Mutating a minibinder against an Azonexaceae transcriptional regulator

The target was a helix-turn-helix transcriptional regulator from Azonexaceae, or possibly one domain of it.

Target sequence: MTNNFLPETGFVREAQIIGRRGVTEEEAAHNREQIAKAVAAGDKKAISRARNKPTRARPPLPGVVPFSRCTWWNGVRSGKYPQPVKLGPNITAWRVEDIRALIDSIA

Starting minibinder, 78 residues: SSQEEQLEYLVEVTLAEMNRAGEFNIETDAGFERVFDLIYARIVEPLELDELSEEDRREFRRRLRRAFRRVRRRRAAQ

The predicted pose of the binder on its target:
């Protein structure tokens, strides 16, 4: 069982808050093969379909709150849940303290 | 706060966690780079840095290093 509690300090990203499914190396390798076949064939529709599939293995994350992605972002947008910060290109993260406070408020 | 201030904060809190076991010498280039690699290694998982494109990861690493230099400069002035 992977360790799913928050780090003591710092920042976390969306998947550590709400969770995500895992991707095995077998699935990732299969998806990489499908992209390579689509590219070799010049099949634009197959390339488009393959582009949205994960190509790297990753462990599952259970999350620390029971919210769907839609529920989470609706709450962030409305101000119900903590606002994120930008740490760099395509890096949106939350301060751990804000997430701990949220968890305490719903417990 | 600006993005740079948030990255400096990230560096400071990570150094504080690492420093509970003892002080690091960051005034030499070798010491700076060794500690930078330790900082980076500690934040890979919580920030999901392996999920970024290579370009975005390089840019983040560059910004983090700049923030670490600012933290080093600030500490040297104390």
């Amino acid at each position: 069982m992977t360790n799913n509690f928050l780090p003591e300090t710092g920042f976390v990203r969306e998947a550590q808050i709400i969770g995500r499914r895992g991707v095995t190396e077998e699935e990732a390798a299969h998806n990489r093969e499908q992209i390579a076949k689509a590219v070799a064939a010049g099949d634009k529709k197959a390339i488009s379909r393959a582009r949205n599939k994960p190509t790297r293995a990753r462990p599952p994350l259970p999350g620390v709150v029971p919210f769907s992605r839609c529920t989470w972002w609706n709450g962030v947008r409305s101000g119900k849940y903590p606002q994120p910060v930008k740490l760099g290109p395509n890096i949106t993260a939350w301060r751990v303290e804000d997430i701990r406070a949220l968890i305490d408020s719903i417990a | 706060s600006s993005q740079e201030e948030q990255l400096e904060y990230l560096v400071e809190v990570t150094l504080a966690e690492m420093n509970r076991a003892g002080e690091f010498n960051i005034e030499t280039d070798a010491g700076f780079e060794r500690v930078f690699d330790l900082i980076y290694a500690r934040i890979v998982e919580p920030l999901e840095l392996d999920e970024l494109s290579e370009e975005d990861r390089r840019e983040f690493r560059r910004r983090l290093r700049r923030a670490f230099r600012r933290v080093r400069r600030r500490r040297a002035a104390q």

The site took in the target's loop from T9 to R13 and its strands and turn from V85 to I91, with R20, R56 and R95 nearby. The binder's first helix lay against target F11, V85 and L87, a loop ran past target R13, and the third helix met target P89 and I91. Every structure and change in binding described here came from computation, and none was measured at the bench.

Changing R to Q at position 63 gave a better predicted binder. In the third helix, R63 had rested on target P89, whereas the shorter, neutral glutamine only grazed target L87, G88 and P89. Binder Q3 also gained a hydrogen bond to the target's L87 backbone. Shedding a positive charge may have suited this arginine-rich target. The mutant became the running best.

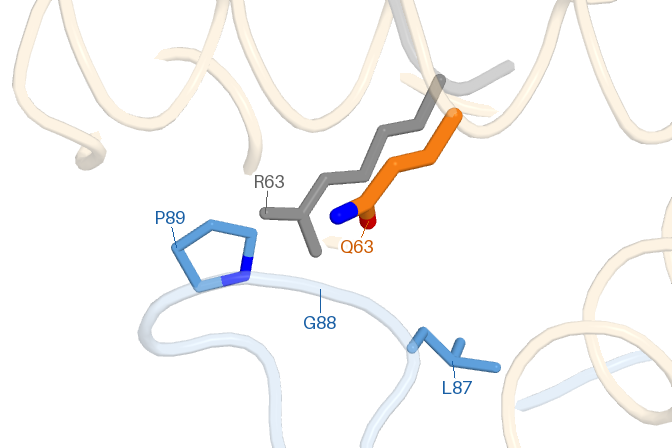
R to Q at position 63 beside target L87, G88 and P89, with the old side chain gray, the new one orange and target residues blue. Here and below, any dashes link polar atoms that lie close in one sampled model; some don't hold up in repeat predictions, and the text doesn't count them.

Combining L to F at position 7, E to R at 17 and D to P at 56 was expected to hurt badly. No reliable complex emerged. L7 had leaned on target L87, E17 had hydrogen-bonded to target T9, and D56 had touched target P89 and hydrogen-bonded to N90. Extra bulk, a reversed charge or a proline in a helix could each have been responsible.

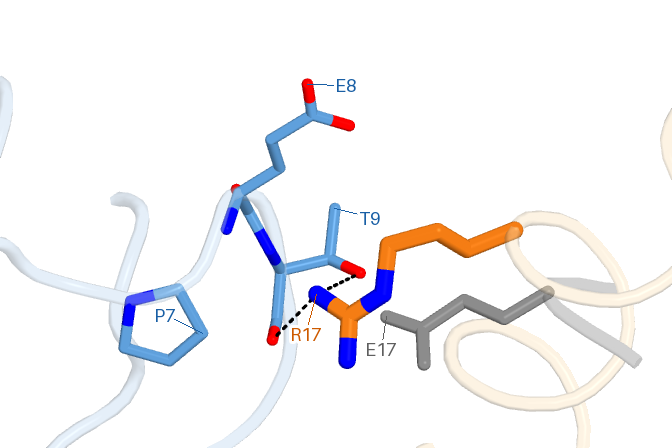
E to R at position 17, with target P7, E8 and T9.

A mutant with Q to W at positions 3 and 6 and Y to D at 9 was a far poorer predicted binder, with no dependable placement. These first-helix residues had engaged the target together: Q3 at L87, Q6 at V85, and Y9 at F11, R95 and E97. The tryptophans may have crowded the strand, while the aspartate removed an aromatic contact.

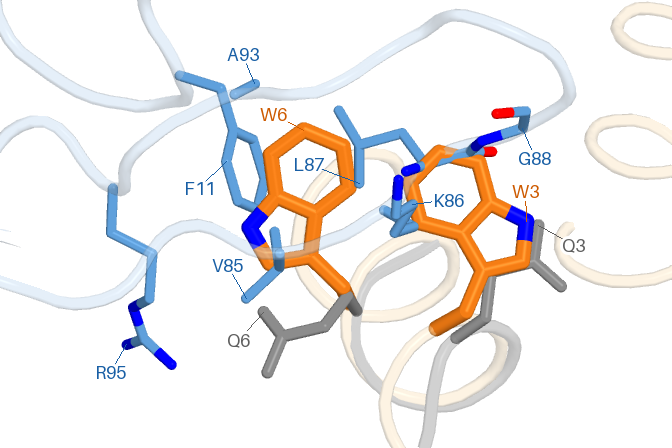
Q to W at positions 3 and 6, laid onto the earlier pose, near target F11, V85, L87 and R95.

I to L at position 43 left predicted binding about the same and was not kept. Neither side chain, in the second helix, held a steady target contact. Elsewhere binder Q6 reached target F11 and binder V13 reached target T9, but binder Y9 lost its hydrogen bond to target E97.

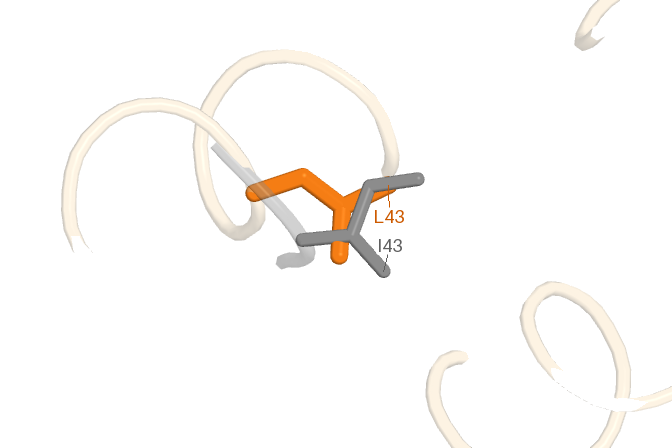
I to L at position 43, with no target residue near enough to draw.

Q to D at position 6 with Y to H at 9 was expected to help. Q6 had touched only target V85, while D6 also met target F11 and formed a salt bridge with R95. The smaller H9 stayed on target F11 but gave up the tyrosine's contacts with R95 and E97. Binder S1 gained a hydrogen bond to target R95, and binder V13 settled on target T9 and G10. The new charge pair was a plausible cause, though the mutations came together. Both entered the running best.

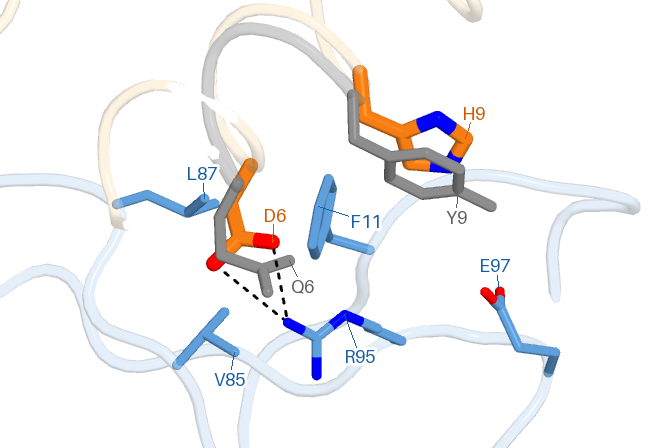
Q to D at position 6 and Y to H at 9, with target F11, V85, R95 and E97.

V to L at position 13 made no real predicted difference, so valine stayed. The longer side chain, in the first helix, kept target T9 but lost G10. Binder L10 and I43 picked up target T9 and binder E17 met target E8, without net benefit.

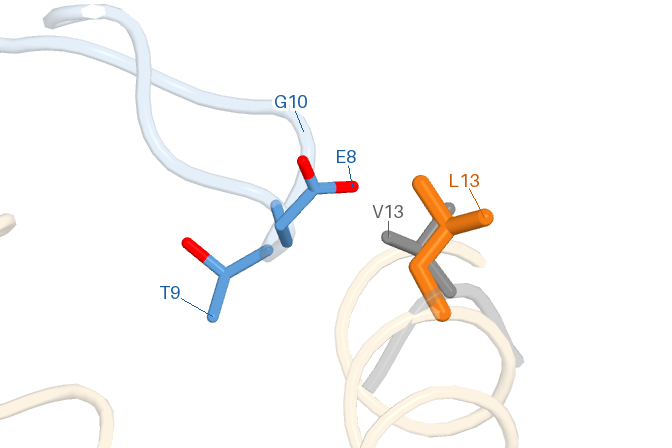
V to L at position 13, with target E8, T9 and G10.

Taken together, D to Q at position 6, E to D at 51 and Q to R at 63 made a much poorer predicted binder. Q6 reduced the salt bridge with target R95 to a hydrogen bond and left target F11, while R63 returned to target P89. The hydrogen bonds from binder S1 and Q3 disappeared. In the loop, where E51 had made no steady contact, D51 paired with target R13, apparently too little to offset undoing two earlier mutations.

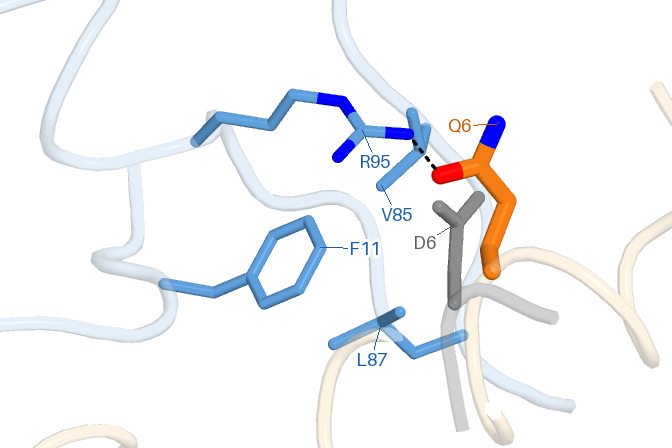
D to Q at position 6, with target F11, V85, L87 and R95.

Predicted binding fell sharply with L to R at position 7 and F to M at 60. The model could not settle on a complex. L7 and F60 had both covered target L87, with F60 also on I91. Putting a charge beside that nonpolar patch while removing a ring from it probably spoiled the fit.

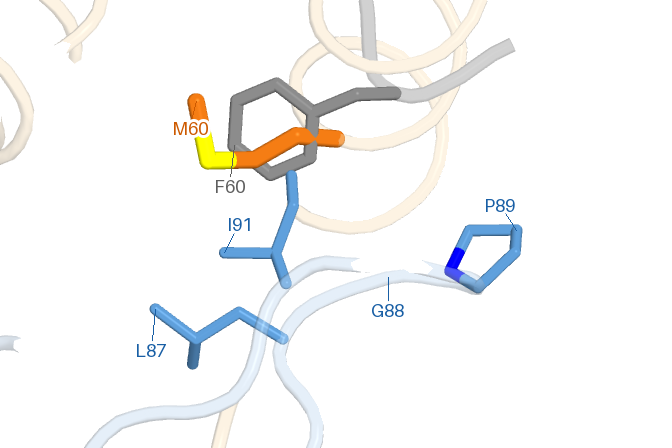
F to M at position 60, with target L87, G88, P89 and I91.

S to M at position 1 plus D to N at 56 was expected to hurt. The N-terminal methionine merely brushed target R95, to which serine had hydrogen-bonded. N56 still lay on target P89 but lacked the aspartate's hydrogen bond to N90. Either loss could have mattered.

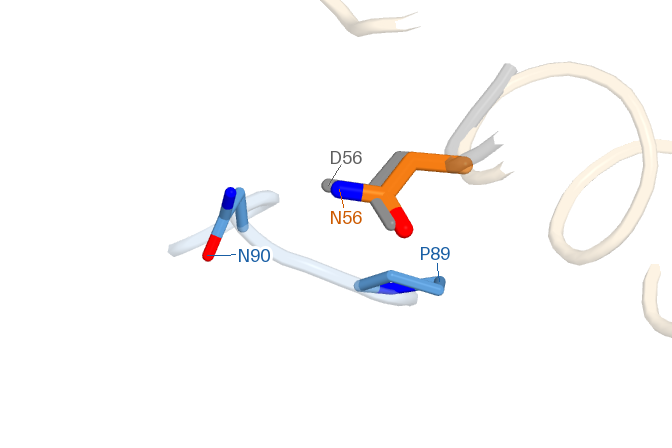
D to N at position 56, with target P89 and N90.

The mutant carrying L to Y at position 7, E to Y at 51 and Q to K at 63 was a far poorer predicted binder. It had no credible pose to inspect. E51 had been free of steady contacts and Q63 nearly so, which cast suspicion on L7 and its contact with target L87. All three replacements of L7 had accompanied a collapse, though never alone.

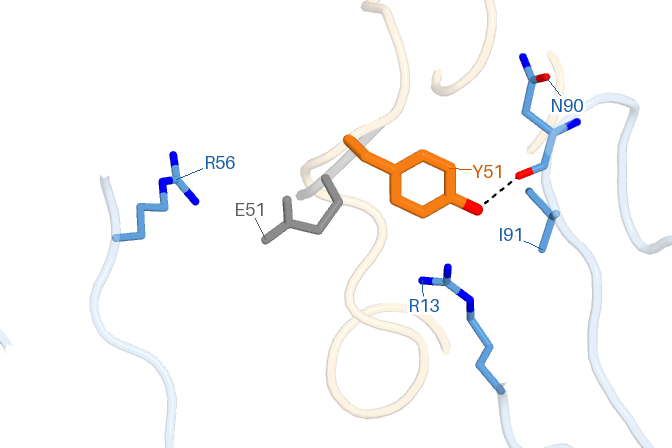
E to Y at position 51, with target R13, R56, N90 and I91.

D to A at position 6, V to M at 13 and F to W at 60 were together expected to hurt considerably. A6 retained target F11 and V85 but could not pair with R95, and M13 kept valine's contacts with target T9 and G10. W60 stayed on target I91 but traded packing against L87 for a hydrogen bond to its backbone. Binder S1 and Q3 lost their hydrogen bonds, suggesting a loosened first helix.

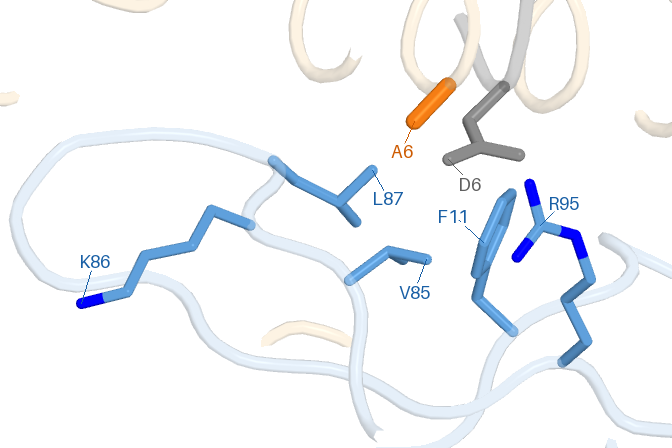
D to A at position 6, with target F11, V85, L87 and R95.

With H to Y at position 9, I to L at 43 and L to F at 47, the design became a better predicted binder. Y9, like histidine, lay on target F11. In the loop, L47 had touched target R13 and L87, whereas F47 spread across R13, A15 and Q16. The backbone hydrogen bond to target R13 passed from position 47 to the previously disengaged position 43, which also met target F11. Binder E48 gained a salt bridge with target R13. Since L43 alone had been neutral, the rearrangement may have depended on F47 or the combination. All three were carried forward.

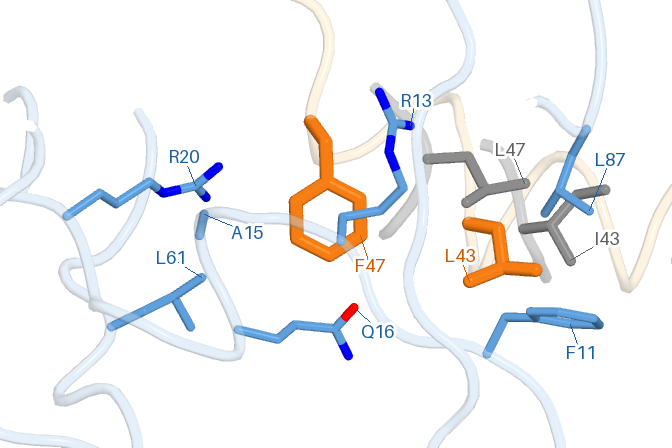
L to F at position 47 and I to L at 43, with the old binder laid onto the new pose, near target F11, R13, A15 and Q16.

D to Y at position 50 yielded a poorer predicted binder. The loop aspartate had only skimmed target T55 and R56, while tyrosine lay against R56. That closer contact did not explain the decline, but losing a negative charge near target arginines might have.

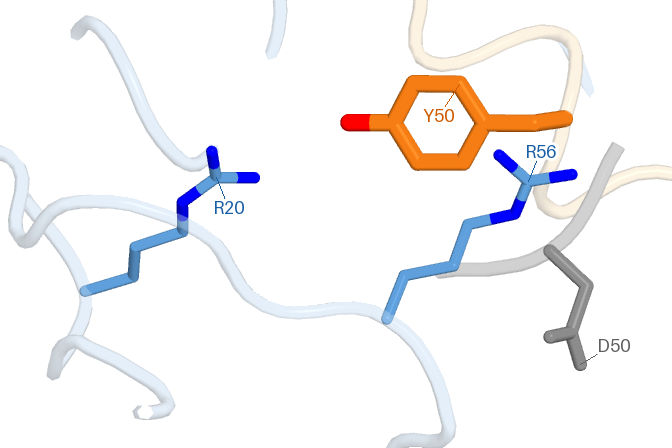
D to Y at position 50, with the old binder laid onto the new pose, near target R20 and R56.

E to L at position 59 with F to W at 60 was expected neither to help nor to hurt, and was set aside. L59 sat on target P89 as glutamate had. W60 left target I91 to cover L87, G88 and P89, and hydrogen-bonded to the L87 backbone. Binder L52 lost target I91 and binder D56 its bond to target N90, so gains and losses may have cancelled.

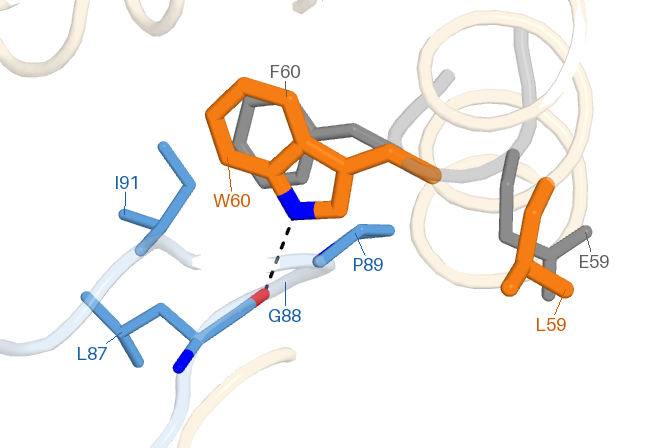
E to L at position 59 and F to W at 60, with target L87, G88, P89 and I91.

R to Y at position 42 was expected to hurt. Neither residue, in the second helix, touched the target steadily. Binder D6 slipped off target V85, but the contacts offered no clear explanation.

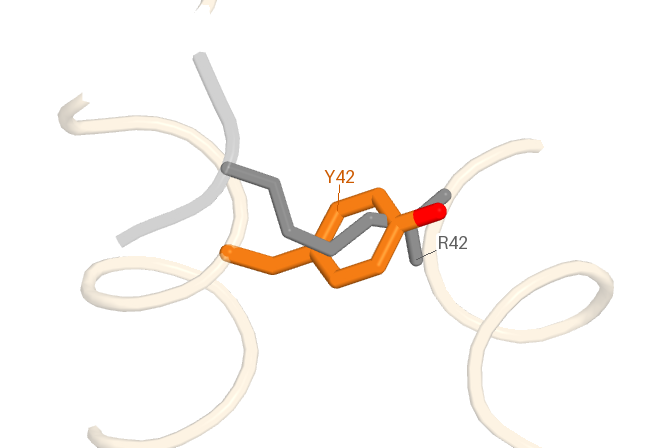
R to Y at position 42, with the old binder laid onto the new pose and no target residue near enough to draw.

A much poorer predicted binder came from L to I at position 10, F to M at 47 and L to A at 52. I10 remained on target F11, but M47 kept only R13 of the ring's three target partners, and A52 no longer reached target I91. Binder E48 lost its salt bridge to target R13. Reduced nonpolar coverage was a likely cause.

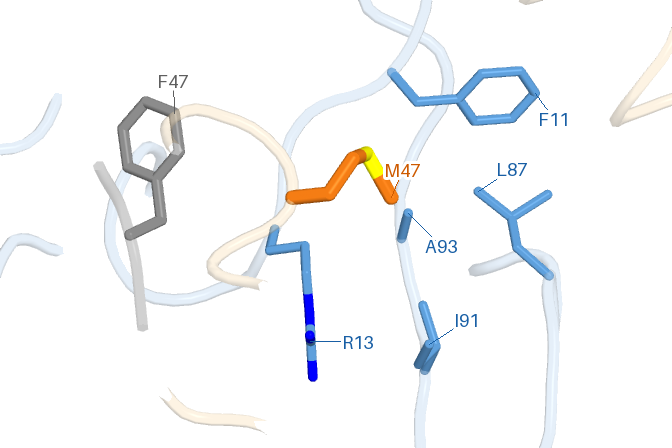
F to M at position 47, with the old binder laid onto the new pose, near target F11, R13, L87 and I91.

P to G at position 46, F to L at 47 and F to M at 60 were expected to do substantial harm. Glycine moved a backbone hydrogen bond from target R20 to Q16 and probably made the loop more flexible. L47 abandoned target A15 and Q16 for F11, staying on R13, and the salt bridge from binder E48 to target R13 broke. M60 preserved the contacts with target L87 and I91, which pointed tentatively to the loop.

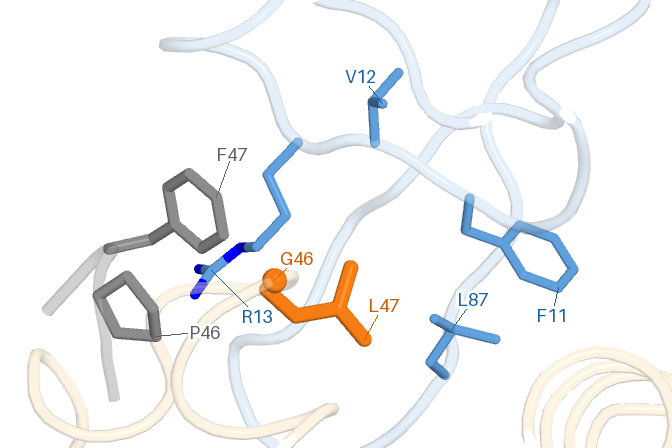
P to G at position 46 and F to L at 47, with the old binder laid onto the new pose, near target F11, V12, R13 and L87.

On its own, D to Q at position 6 made a poorer predicted binder. Glutamine still touched target F11 and V85, but offered R95 a hydrogen bond in place of a salt bridge. Binder E48 also lost its pairing with target R13. This single mutation supported the idea that position 6 benefited from a negative charge.

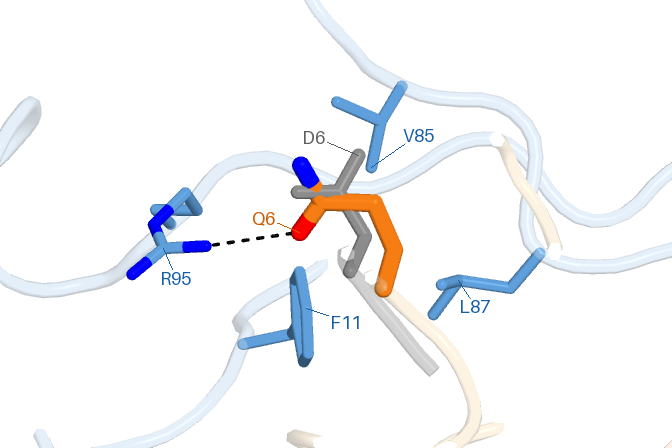
D to Q at position 6, with target F11, V85, L87 and R95.

The best design overall carried Q to D at position 6, I to L at 43, L to F at 47 and R to Q at 63, with position 9 back at its original tyrosine. It was a far better predicted binder than the start, with a confidently modelled interface.

Final sequence: SSQEEDLEYLVEVTLAEMNRAGEFNIETDAGFERVFDLIYARLVEPFELDELSEEDRREFRRQLRRAFRRVRRRRAAQ

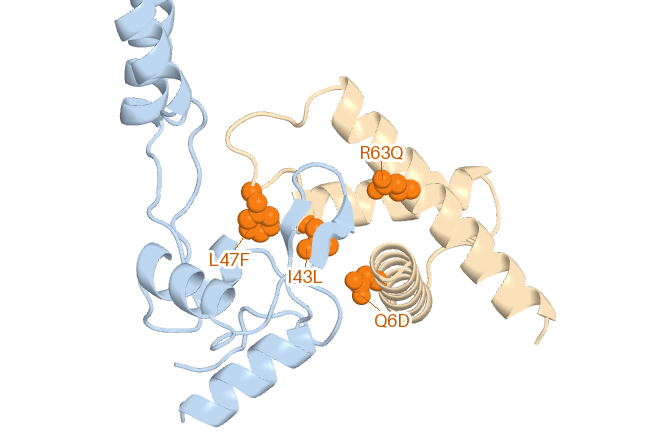
The final complex, with the target pale blue, the binder pale orange and side chains that differ from the start as orange spheres.

For this target, the predictions favored nonpolar coverage bordered by acidic side chains. Binder Y9, L10 and L43 covered target F11, binder L7 and F60 covered target L87, and binder L52 and F60 met target I91. A ring at position 47 suited target R13, A15 and Q16, although it was never changed alone. Among polar positions, the clearest preferences were aspartate at 6, facing target R95, and glutamine over arginine at 63. Binder E48 paired with target R13, binder Q3 and D56 hydrogen-bonded to the target's strand and turn, and D50 was worth keeping. Extra bulk at 13, or at 59 and 60 together, brought no gain. The predictions argued against neutralizing position 6 or placing tyrosine at 42 or 50 and, less certainly because those mutations came in groups, against enlarging or charging L7, crowding the first helix with tryptophans, or trimming the loop at 46, 47 and 52.